# A nanobody against a DUF3168 domain-containing protein

An arginine in a loop of the target, a DUF3168 domain-containing protein, supplied the only salt bridge to the starting nanobody, at a site otherwise built from two helices and nearby loops. All structures and changes in binding described here came from calculation, not experiment.

Target sequence: MSHLRQQIRERAATTLTGLSTTGSNVFQSRTYPLERASLPGICIFTNEETSEIQSQGNPRNIQKILSLSIQGFASSSTGVDDTLDTISKEVEIAMQGDIRLNNLAQDSYLSETSISISGEGEKEIGSVTLTYTVIYQHAENNPGAAL

Starting nanobody: QVQLQESGGGLVQAGGSLRLSCAASGSTDSIPKMGWYRQAPGKEREFVAGITLARFTDYADSVKGRFTISRDNAKNTVYLQMNSLKPEDTAVYYCAVEEYEWDDDGGFERVGRTYWGQGTQVTVSS

In silico complex, binder last:
Amino acid sequence: MSHLRQQIRERAATTLTGLSTTGSNVFQSRTYPLERASLPGICIFTNEETSEIQSQGNPRNIQKILSLSIQGFASSSTGVDDTLDTISKEVEIAMQGDIRLNNLAQDSYLSETSISISGEGEKEIGSVTLTYTVIYQHAENNPGAAL
Amino acid sequence: QVQLQESGGGLVQAGGSLRLSCAASGSTDSIPKMGWYRQAPGKEREFVAGITLARFTDYADSVKGRFTISRDNAKNTVYLQMNSLKPEDTAVYYCAVEEYEWDDDGGFERVGRTYWGQGTQVTVSS
């Protein structure tokens, strides 16, 4: 059984596959694979995680506070901001409908949104990063099973 | 593996309604995509409607405004409400579901499996 952090990332990718704007262009890489996939699309990856002891004994119950990044990408000559906002809306709706991430997590919520647009050539390539805080617990000796 | 149980087909007069349902069992998780296809005699199987885990929907142009897809995630069941039925809607309707496994190699590859129901006949008389 994989680490809960991996299971959470994969569940989020499943939940976000098939959104109206991004379709099946959902990847778990840290960079968008422009050579293999069209825009618009989504990358999903994990970042910082803190651990807190929740009980005494051996094994202890460990609470994890995970930063999960959901990054949307779009390119347009005339409307990249609108596309990024549509991706954000669809992601927020989908994630709100799956707060417990198939009961892998106790809670999840949007904690930060960051938008970046860069010009390369005559098209704008933009990204929006929706950072979710995900709270989960496991026994200290069993990080693959949710409490 | 995933097993599908379809129901709700039958004979109906033009202008009538039917509701199809399809329950998926044998999966430990919610099904990522569920949908309906149909095949009329002598024709290829065609897409009718699909719905994602987050309830985003898609419809074939020929059924937009008449058919409504929905799902119950707790029961892993998909429904197709078919209103204003026409003789050209006559076909065998197949439930389809997709399940995903994610490749560990950088997360680029999604390995999906599609499971098909046995089909349920819908006949619309003029």
């Amino acid at each position: 059984m994989s680490h809960l952090r991996q299971q959470i990332r994969e569940r989020a990718a499943t939940t976000l596959t098939g959104l109206s704007t991004t379709g099946s262009n959902v990847f778990q890489s840290r960079t968008y694979p422009l050579e293999r996939a069209s825009l618009p699309g989504i990358c999903i990856f994990t970042n910082e995680e803190t651990s807190e002891i929740q009980s005494q004994g051996n094994p202890r119950n460990i609470q994890k506070i995970l930063s999960l990044s959901i990054q949307g990408f779009a390119s347009s000559s005339t409307g990249v901001d609108d596309t990024l906002d549509t991706i954000s809306k669809e992601v927020e709706i989908a994630m709100q409908g799956d707060i417990r991430l198939n009961n892998l997590a106790q809670d999840s919520y949007l904690s930060e949104t960051s938008i970046s647009i860069s010009g390369e050539g005559e098209k704008e390539i933009g990204s929006v990063t929706l950072t979710y805080t995900v709270i989960y617990q496991h026994a200290e000796n069993n990080p693959g099973a949710a409490l | 593996q995933v097993q599908l149980q379809e129901s709700g087909g039958g004979l109906v007069q033009a202008g009538g309604s039917l509701r199809l349902s399809c329950a998926a069992s044998g999966s430990t998780d919610s099904i990522p995509k569920m949908g309906w296809y149909r095949q009329a005699p002598g024709k290829e199987r065609e897409f009718v409607a699909g719905i994602t885990l987050a309830r985003f929907t898609d419809y074939a142009d020929s059924v937009k405004g008449r058919f409504t897809i929905s799902r119950d995630n707790a029961k892993n069941t998909v429904y197709l409400q078919m209103n204003s039925l026409k003789p050209e809607d006559t076909a065998v309707y197949y439930c389809a579901v997709e399940e995903y496994e994610w490749d560990d190699d950088g997360g680029f590859e999604r390995v999906g499996r599609t499971y098909w129901g046995q089909g349920t006949q819908v006949t619309v008389s003029s």

Residues were numbered sequentially along each chain, without an antibody numbering scheme. Each variant was built on and compared with the template, the best design up to that point.

## T52N and W102F

Binder Thr52, in CDR2, lay against target Gly18. Binder Trp102, in CDR3, packed against target Glu10, Ala13 and Gln28 and hydrogen-bonded to Thr14 and the Glu10 backbone. Replacing both left predicted binding essentially unchanged, and the template was kept.

Asn52 stayed against Gly18 and added a hydrogen bond to the target's Thr17 backbone. Phe102 preserved the packing but, lacking the indole NH, made neither hydrogen bond. Gain and loss may have cancelled, or both may have mattered little.

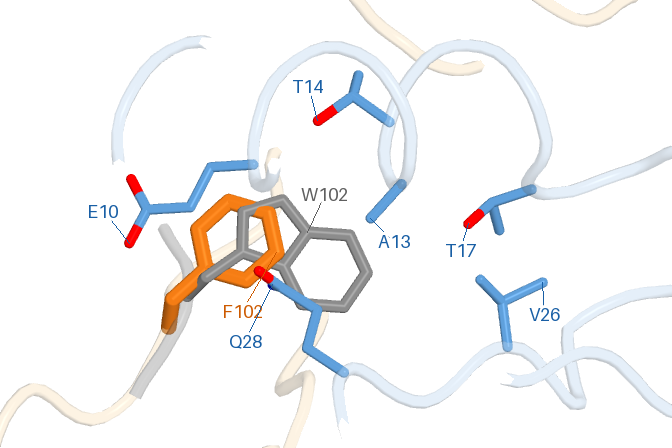
W102F near target Glu10, Ala13, Thr14 and Gln28, with the old side chain gray, the new one orange and target residues blue. In every panel, a dashed line is a polar contact in that particular model; some don't hold up in repeat predictions, and the text doesn't count them.

## F108H

Binder Phe108, in CDR3, rested on target Phe27, Ser29, Pro33 and Arg36. With histidine in its place, the design ranked about level with the template and was not adopted.

The smaller, more polar ring packed only against target Gln28, suggesting that the phenylalanine's broad contact contributed less than its extent implied.

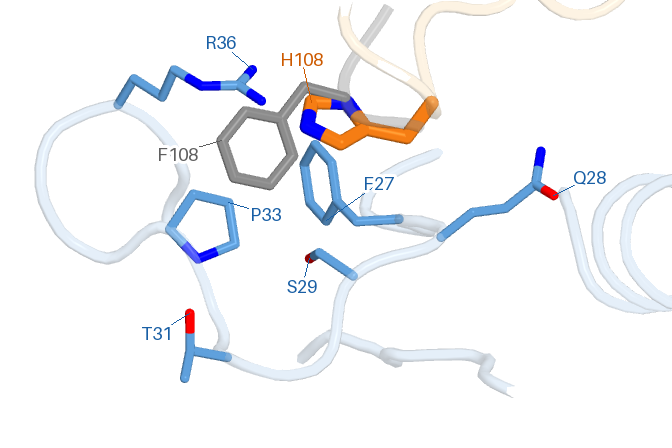
F108H beside target Phe27, Gln28, Ser29, Pro33 and Arg36.

## W102F and F108Y

This variant altered both CDR3 aromatics, Trp102 at target Glu10 and Ala13 and Phe108 at the loop around target Ser29. It was predicted to bind more weakly and was discarded.

No reliable bound arrangement emerged, so contacts could not explain the loss. Tyrosine added a hydroxyl while phenylalanine removed a hydrogen-bond donor, and this template may not have accommodated both changes.

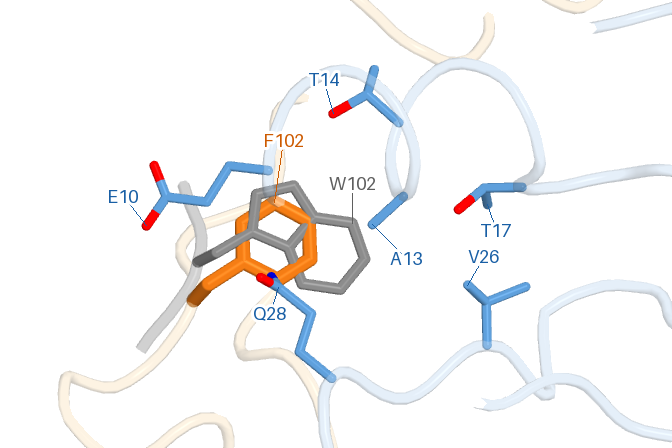
W102F with target Glu10, Ala13, Thr14 and Gln28.

## F56L and F108W

Binder Phe56, in CDR2, packed against target Leu19 and against Glu90 on the second helix. It became leucine, while Phe108, on target Phe27 and its neighbors, became tryptophan. The calculation strongly disfavored the pair, and the template stood.

The binder could not be placed with confidence. Leucine may have covered too little of the Leu19 patch, or tryptophan may have been too bulky.

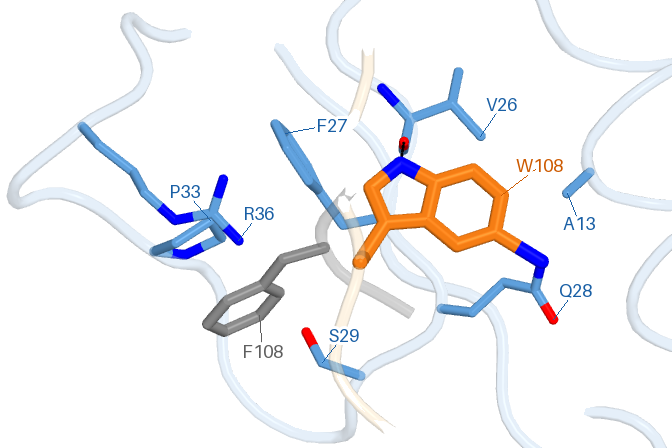
F108W near target Phe27, Ser29, Pro33 and Arg36.

## S30Q and F56L

Binder Ser30, in CDR1, only grazed target Arg11 and Asn102, whereas Phe56 lay on target Leu19 and Glu90. This combination was predicted to bind much worse and was dropped.

The complex was again too uncertain to interpret. F56L was common to two large losses, which cast suspicion on removal of the flat aromatic ring, although the substitution was never tested alone.

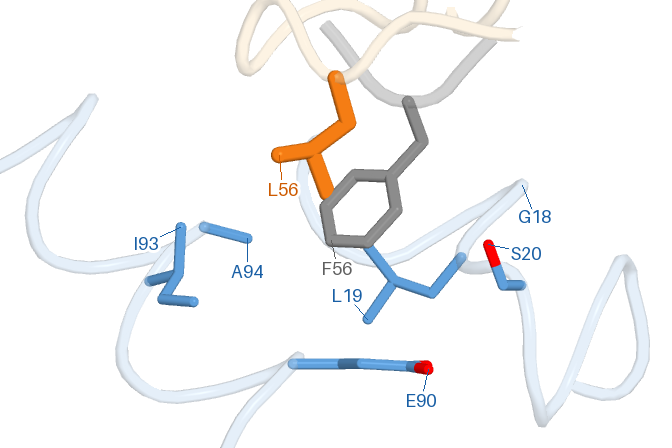
F56L with target Leu19, Glu90, Ile93 and Ala94.

## T52N and G112I

Binder Thr52 touched target Gly18, while Gly112, in CDR3, had no persistent contact with the target. With both replaced, the modelled interaction became stronger, and this variant became the template.

Asn52 hydrogen-bonded to the target's Thr17 backbone, and Ile112 still made no lasting contact. A branched residue in place of glycine could have restrained CDR3, but the two contributions were not separated.

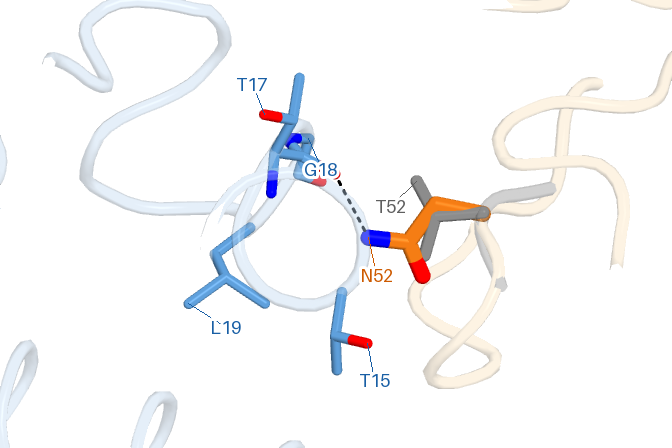
T52N beside target Thr17 and Gly18.

## N52S

Binder Asn52, with its hydrogen bond to the target's Thr17 backbone, was shortened to serine. The calculation favored this single substitution, which was carried forward.

Ser52 gave up the hydrogen bond and packed against target Gly18. Because glycine leaves the backbone exposed to close approach, a compact side chain may have fitted better, and the bond appeared dispensable.

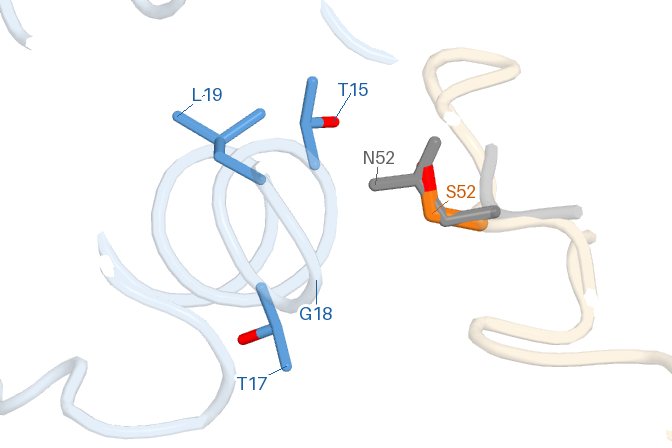
N52S beside target Thr17 and Gly18.

## F56N and G107S

In this template, binder Phe56 covered target Leu19, Glu90 and Ile93, and Gly107, in CDR3, brushed target Val26, Phe27 and Gln28. The doubly substituted design ranked far lower and was set aside.

No dependable model of the complex resulted. A small polar amide would be a poor partner for leucine and isoleucine, though serine might also have disturbed a backbone shape suited to glycine.

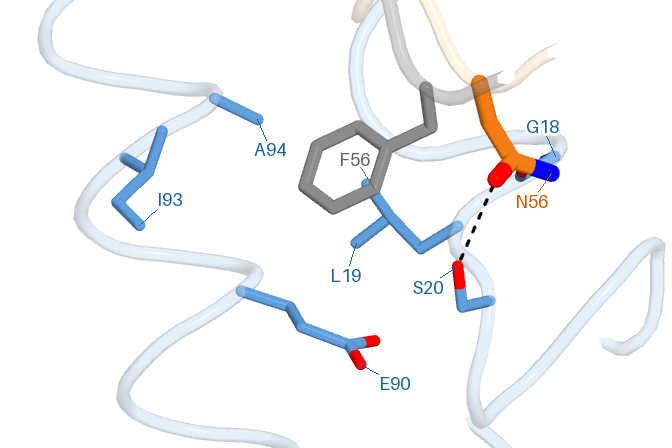
F56N with target Leu19, Glu90 and Ile93.

## F108P and R110Y

Binder Phe108 packed against target Ser29, Pro33 and Arg36, and Arg110, also in CDR3, hydrogen-bonded to the target's Ser24 backbone. The modelled interaction weakened when both were exchanged, so neither substitution was kept.

Pro108 made only glancing contacts, while Tyr110 retained the Ser24 bond and packed against target Val26. Binder Pro32 gained contact with target Thr17, and Trp102 gained packing on Gln28 but lost its bond to Thr14. Proline's constrained backbone may have shifted CDR3.

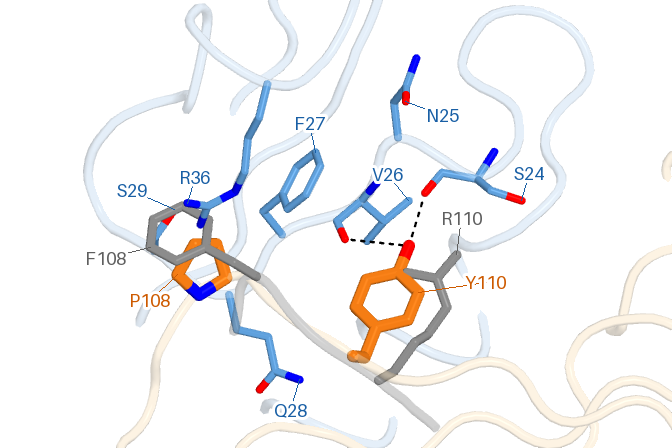
F108P and R110Y along target Ser24 to Ser29 and Arg36.

## P32A and Y100L

Binder Pro32, in CDR1, sat on target Thr14, and Tyr100, in CDR3, sat on target Thr17. The variant with two smaller side chains was predicted to bind more tightly and replaced the template.

Ala32 made little contact with Thr14, but Leu100 reached both threonines. Binder Leu53 also regained packing on target Thr15, and Trp102 its bond to the Glu10 backbone. Leucine plausibly suited the threonine methyl groups, with alanine making room, but credit belonged to the pair.

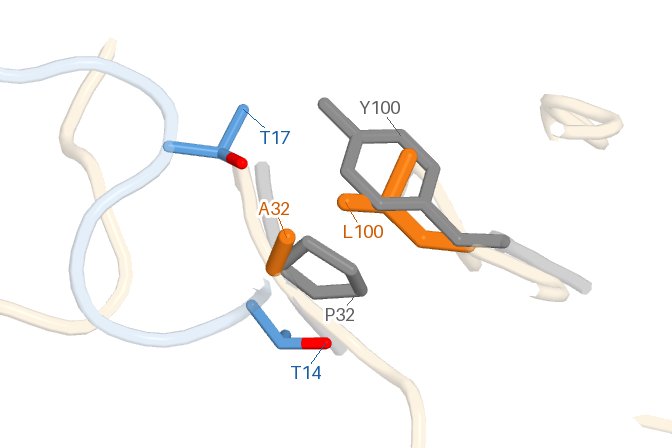
Y100L and P32A facing target Thr14 and Thr17.

## W102F and F108Y on the revised template

Binder Trp102 was bonded to target Thr14 and the Glu10 backbone, and Phe108 lay on target Ser29, Pro33 and Arg36. This time the calculation neither favored nor disfavored the pair, and the template remained.

Phe102 kept the packing on target Glu10, Ala13 and Gln28 without the hydrogen bonds. Tyr108 packed only on Ser29, and binder Ala32 picked up target Thr17. The contrast with the earlier loss suggested that tolerance depended on the rest of the binder.

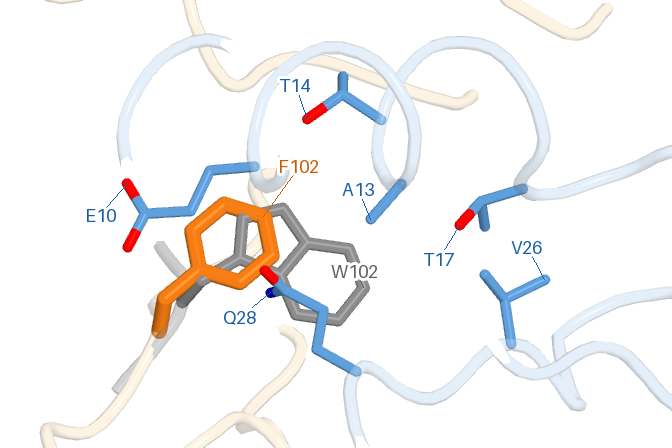
W102F near target Glu10, Ala13, Thr14 and Gln28.

## D29Y and S30G

In CDR1, binder Asp29 hydrogen-bonded to target Asn102, and Ser30 lightly touched target Thr14. Substituting both made no appreciable difference to predicted binding, and they were not retained.

Tyr29 skimmed target Gln7, Arg11, Asn102 and Leu104, while Gly30 had no stable contact. In CDR3, Asp105 gained a salt bridge to target Arg36, Gly106 a backbone hydrogen bond to Gln28, and Phe108 traded Ser29 for Phe27, while Arg110 lost packing on Ser24. These changes may have offset one another.

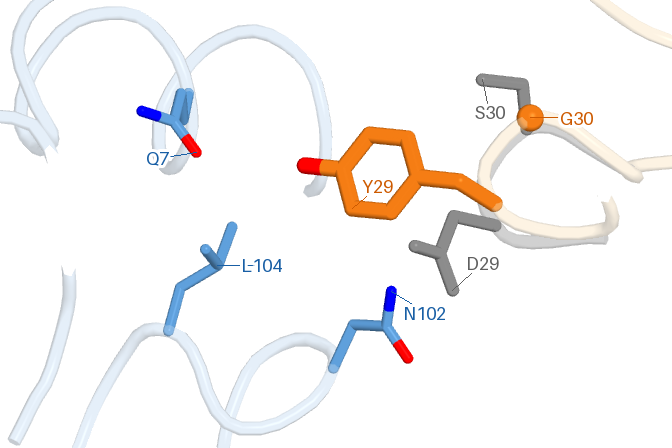
D29Y and S30G near target Gln7, Asn102 and Leu104.

## F108I

Isoleucine replaced binder Phe108, which had contacted target Ser29, Pro33 and Arg36. The variant ranked about the same, leaving the template in place.

Ile108 merely brushed target Gln28. Binder Gly106 gained a backbone hydrogen bond to target Arg9, while Trp102 lost its Glu10 bond and Arg110 its Ser24 packing. Together with F108H, this implied that position 108 did not require a large ring.

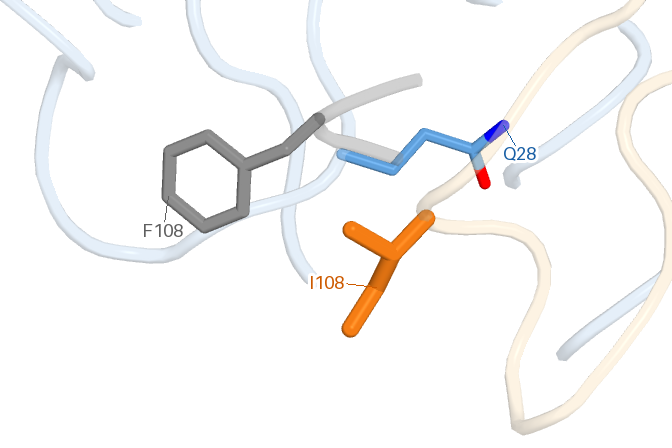
F108I near target Gln28, with the old binder laid onto the new pose.

## W102F and R110H

Binder Trp102 packed and hydrogen-bonded around target Glu10 and Thr14, while Arg110 bonded to the backbone of target Ser24 and Val26. The pair was predicted to bind better and was taken into the template.

Phe102 packed only against Glu10. His110 kept the Val26 bond and both packed against and hydrogen-bonded to target Gln28. Binder Ala32 settled on target Thr14 and Thr17 and Leu100 reached Ala13, although Phe108 left Pro33 and Arg36. The compact imidazole may have suited this polar loop. W102F had not accompanied a gain before, which pointed to histidine without isolating it.

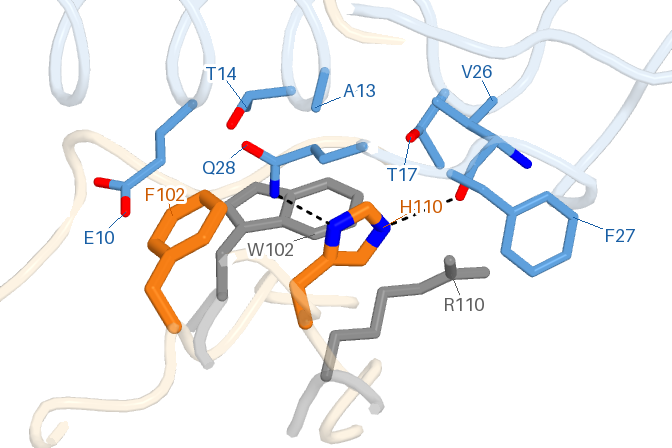
W102F and R110H with target Glu10, Ala13, Val26 and Gln28.

## F56G and L100P

Binder Phe56 covered target Leu19, Glu90 and Ile93, and Leu100 covered target Ala13, Thr14 and Thr17. With glycine and proline there, the modelled interaction became far weaker, and the variant was rejected.

No trustworthy pose was obtained. Two nonpolar contacts had been cut back at once, and both new residues could have altered their loops' conformations.

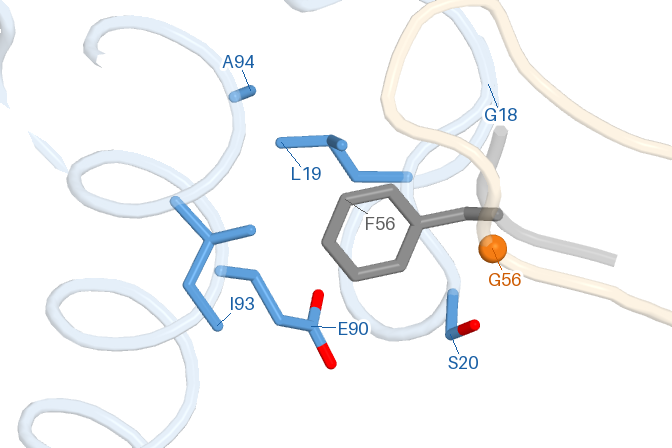
F56G with target Leu19, Glu90 and Ile93.

## G107Q

Binder Gly107, now in faint contact with target Gln6, became glutamine. Predicted binding held steady, and the template was unchanged.

Gln107 only skirted target Gln6, Arg9 and Glu10, so the position probably lay at the rim, with room for a side chain but little to gain from this one.

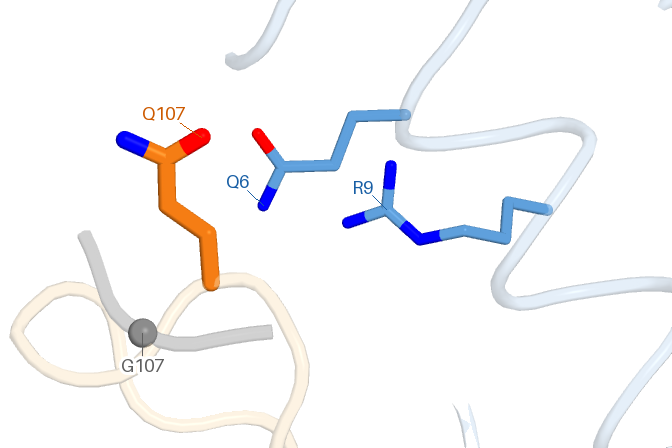
G107Q near target Gln6 and Arg9.

## I31K and F102W

Binder Ile31, in CDR1, scarcely touched target Thr14, and Phe102 packed against target Glu10. Introducing lysine and restoring tryptophan was heavily disfavored by the calculation, and neither was kept.

Lys31 remained marginal, while Trp102 recovered packing on target Ala13 and Gln28 and the Thr14 bond. However, Ala32 lost target Thr14, Leu100 lost Ala13, and His110 lost its Gln28 bond. Tryptophan had been tolerated earlier, so it may have crowded its new neighbors, or lysine may have unsettled CDR1 by replacing a hydrophobic residue.

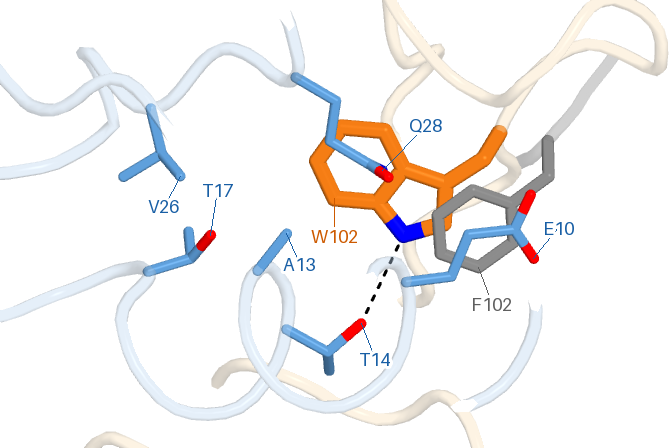
F102W with target Glu10, Ala13, Thr14 and Gln28.

## L100A and H110Y

Binder Leu100 lay across target Ala13, Thr14 and Thr17, and His110 engaged target Val26 and Gln28. This variant was predicted to bind much more weakly and was not pursued.

Ala100 kept only a trace of contact with Thr14. Tyr110 left its former partners to pack against and hydrogen-bond to Thr17. Binder Phe102 gained target Ala13, but Ala32 lost Thr14. Reduced cover of the helix and release of the loop could each have contributed.

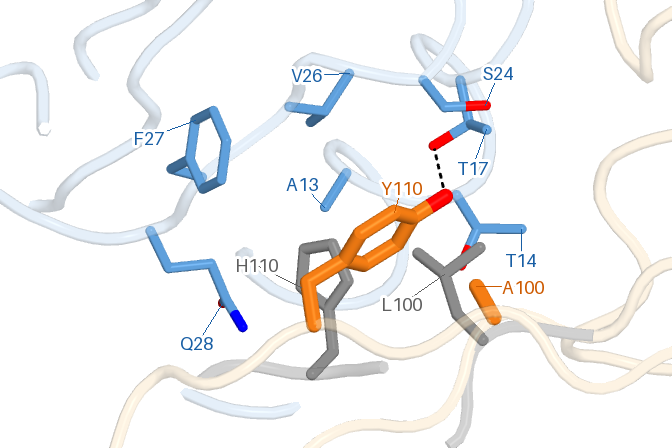
H110Y and L100A among target Ala13, Thr14, Thr17, Val26 and Gln28.

## The final design

The best design was the template formed by W102F and R110H, which also carried P32A, T52S, Y100L and G112I. It was predicted to bind far better than the starting nanobody, with a confidently modelled interface.

Final nanobody: QVQLQESGGGLVQAGGSLRLSCAASGSTDSIAKMGWYRQAPGKEREFVAGISLARFTDYADSVKGRFTISRDNAKNTVYLQMNSLKPEDTAVYYCAVEELEFDDDGGFEHVIRTYWGQGTQVTVSS

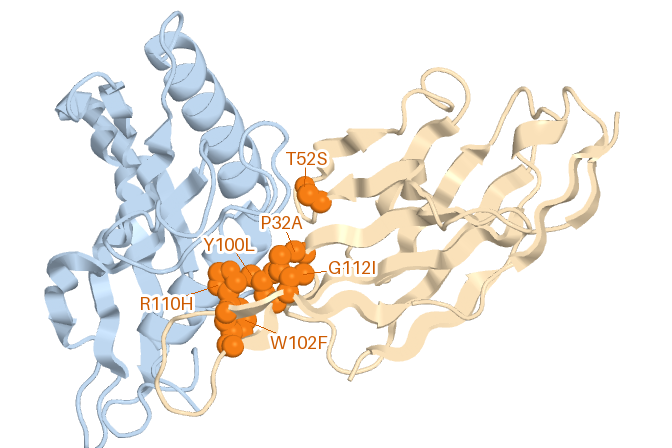
The final complex, with the target pale blue, the binder pale orange and side chains that differ from the start as orange spheres.

## What the target wants from a binder

The predictions favored close nonpolar packing on target Ala13, Thr14, Thr15 and Thr17, supplied by binder Ala32, Leu53 and Leu100, with Phe102 against Glu10. They also favored a small serine at binder position 52 opposite target Gly18 and, by inference, an aromatic ring at 56 over Leu19, Glu90 and Ile93, next to Ala54 on target Ala94.

Polar contacts completed the preferred model. Binder His110 bonded to target Val26 and Gln28, the Asp29 backbone to Arg11, and Glu109, which was never varied, paired with Arg36. Binder positions 107 and 108 tolerated some substitutions without predicted benefit.

The calculations argued against replacing Phe56, putting alanine or proline at 100, putting tyrosine at 110, or combining Lys31 with Trp102, though each warning came from paired substitutions. Overall, they favored side chains that fitted together on the target over those that simply added bulk or hydrogen bonds.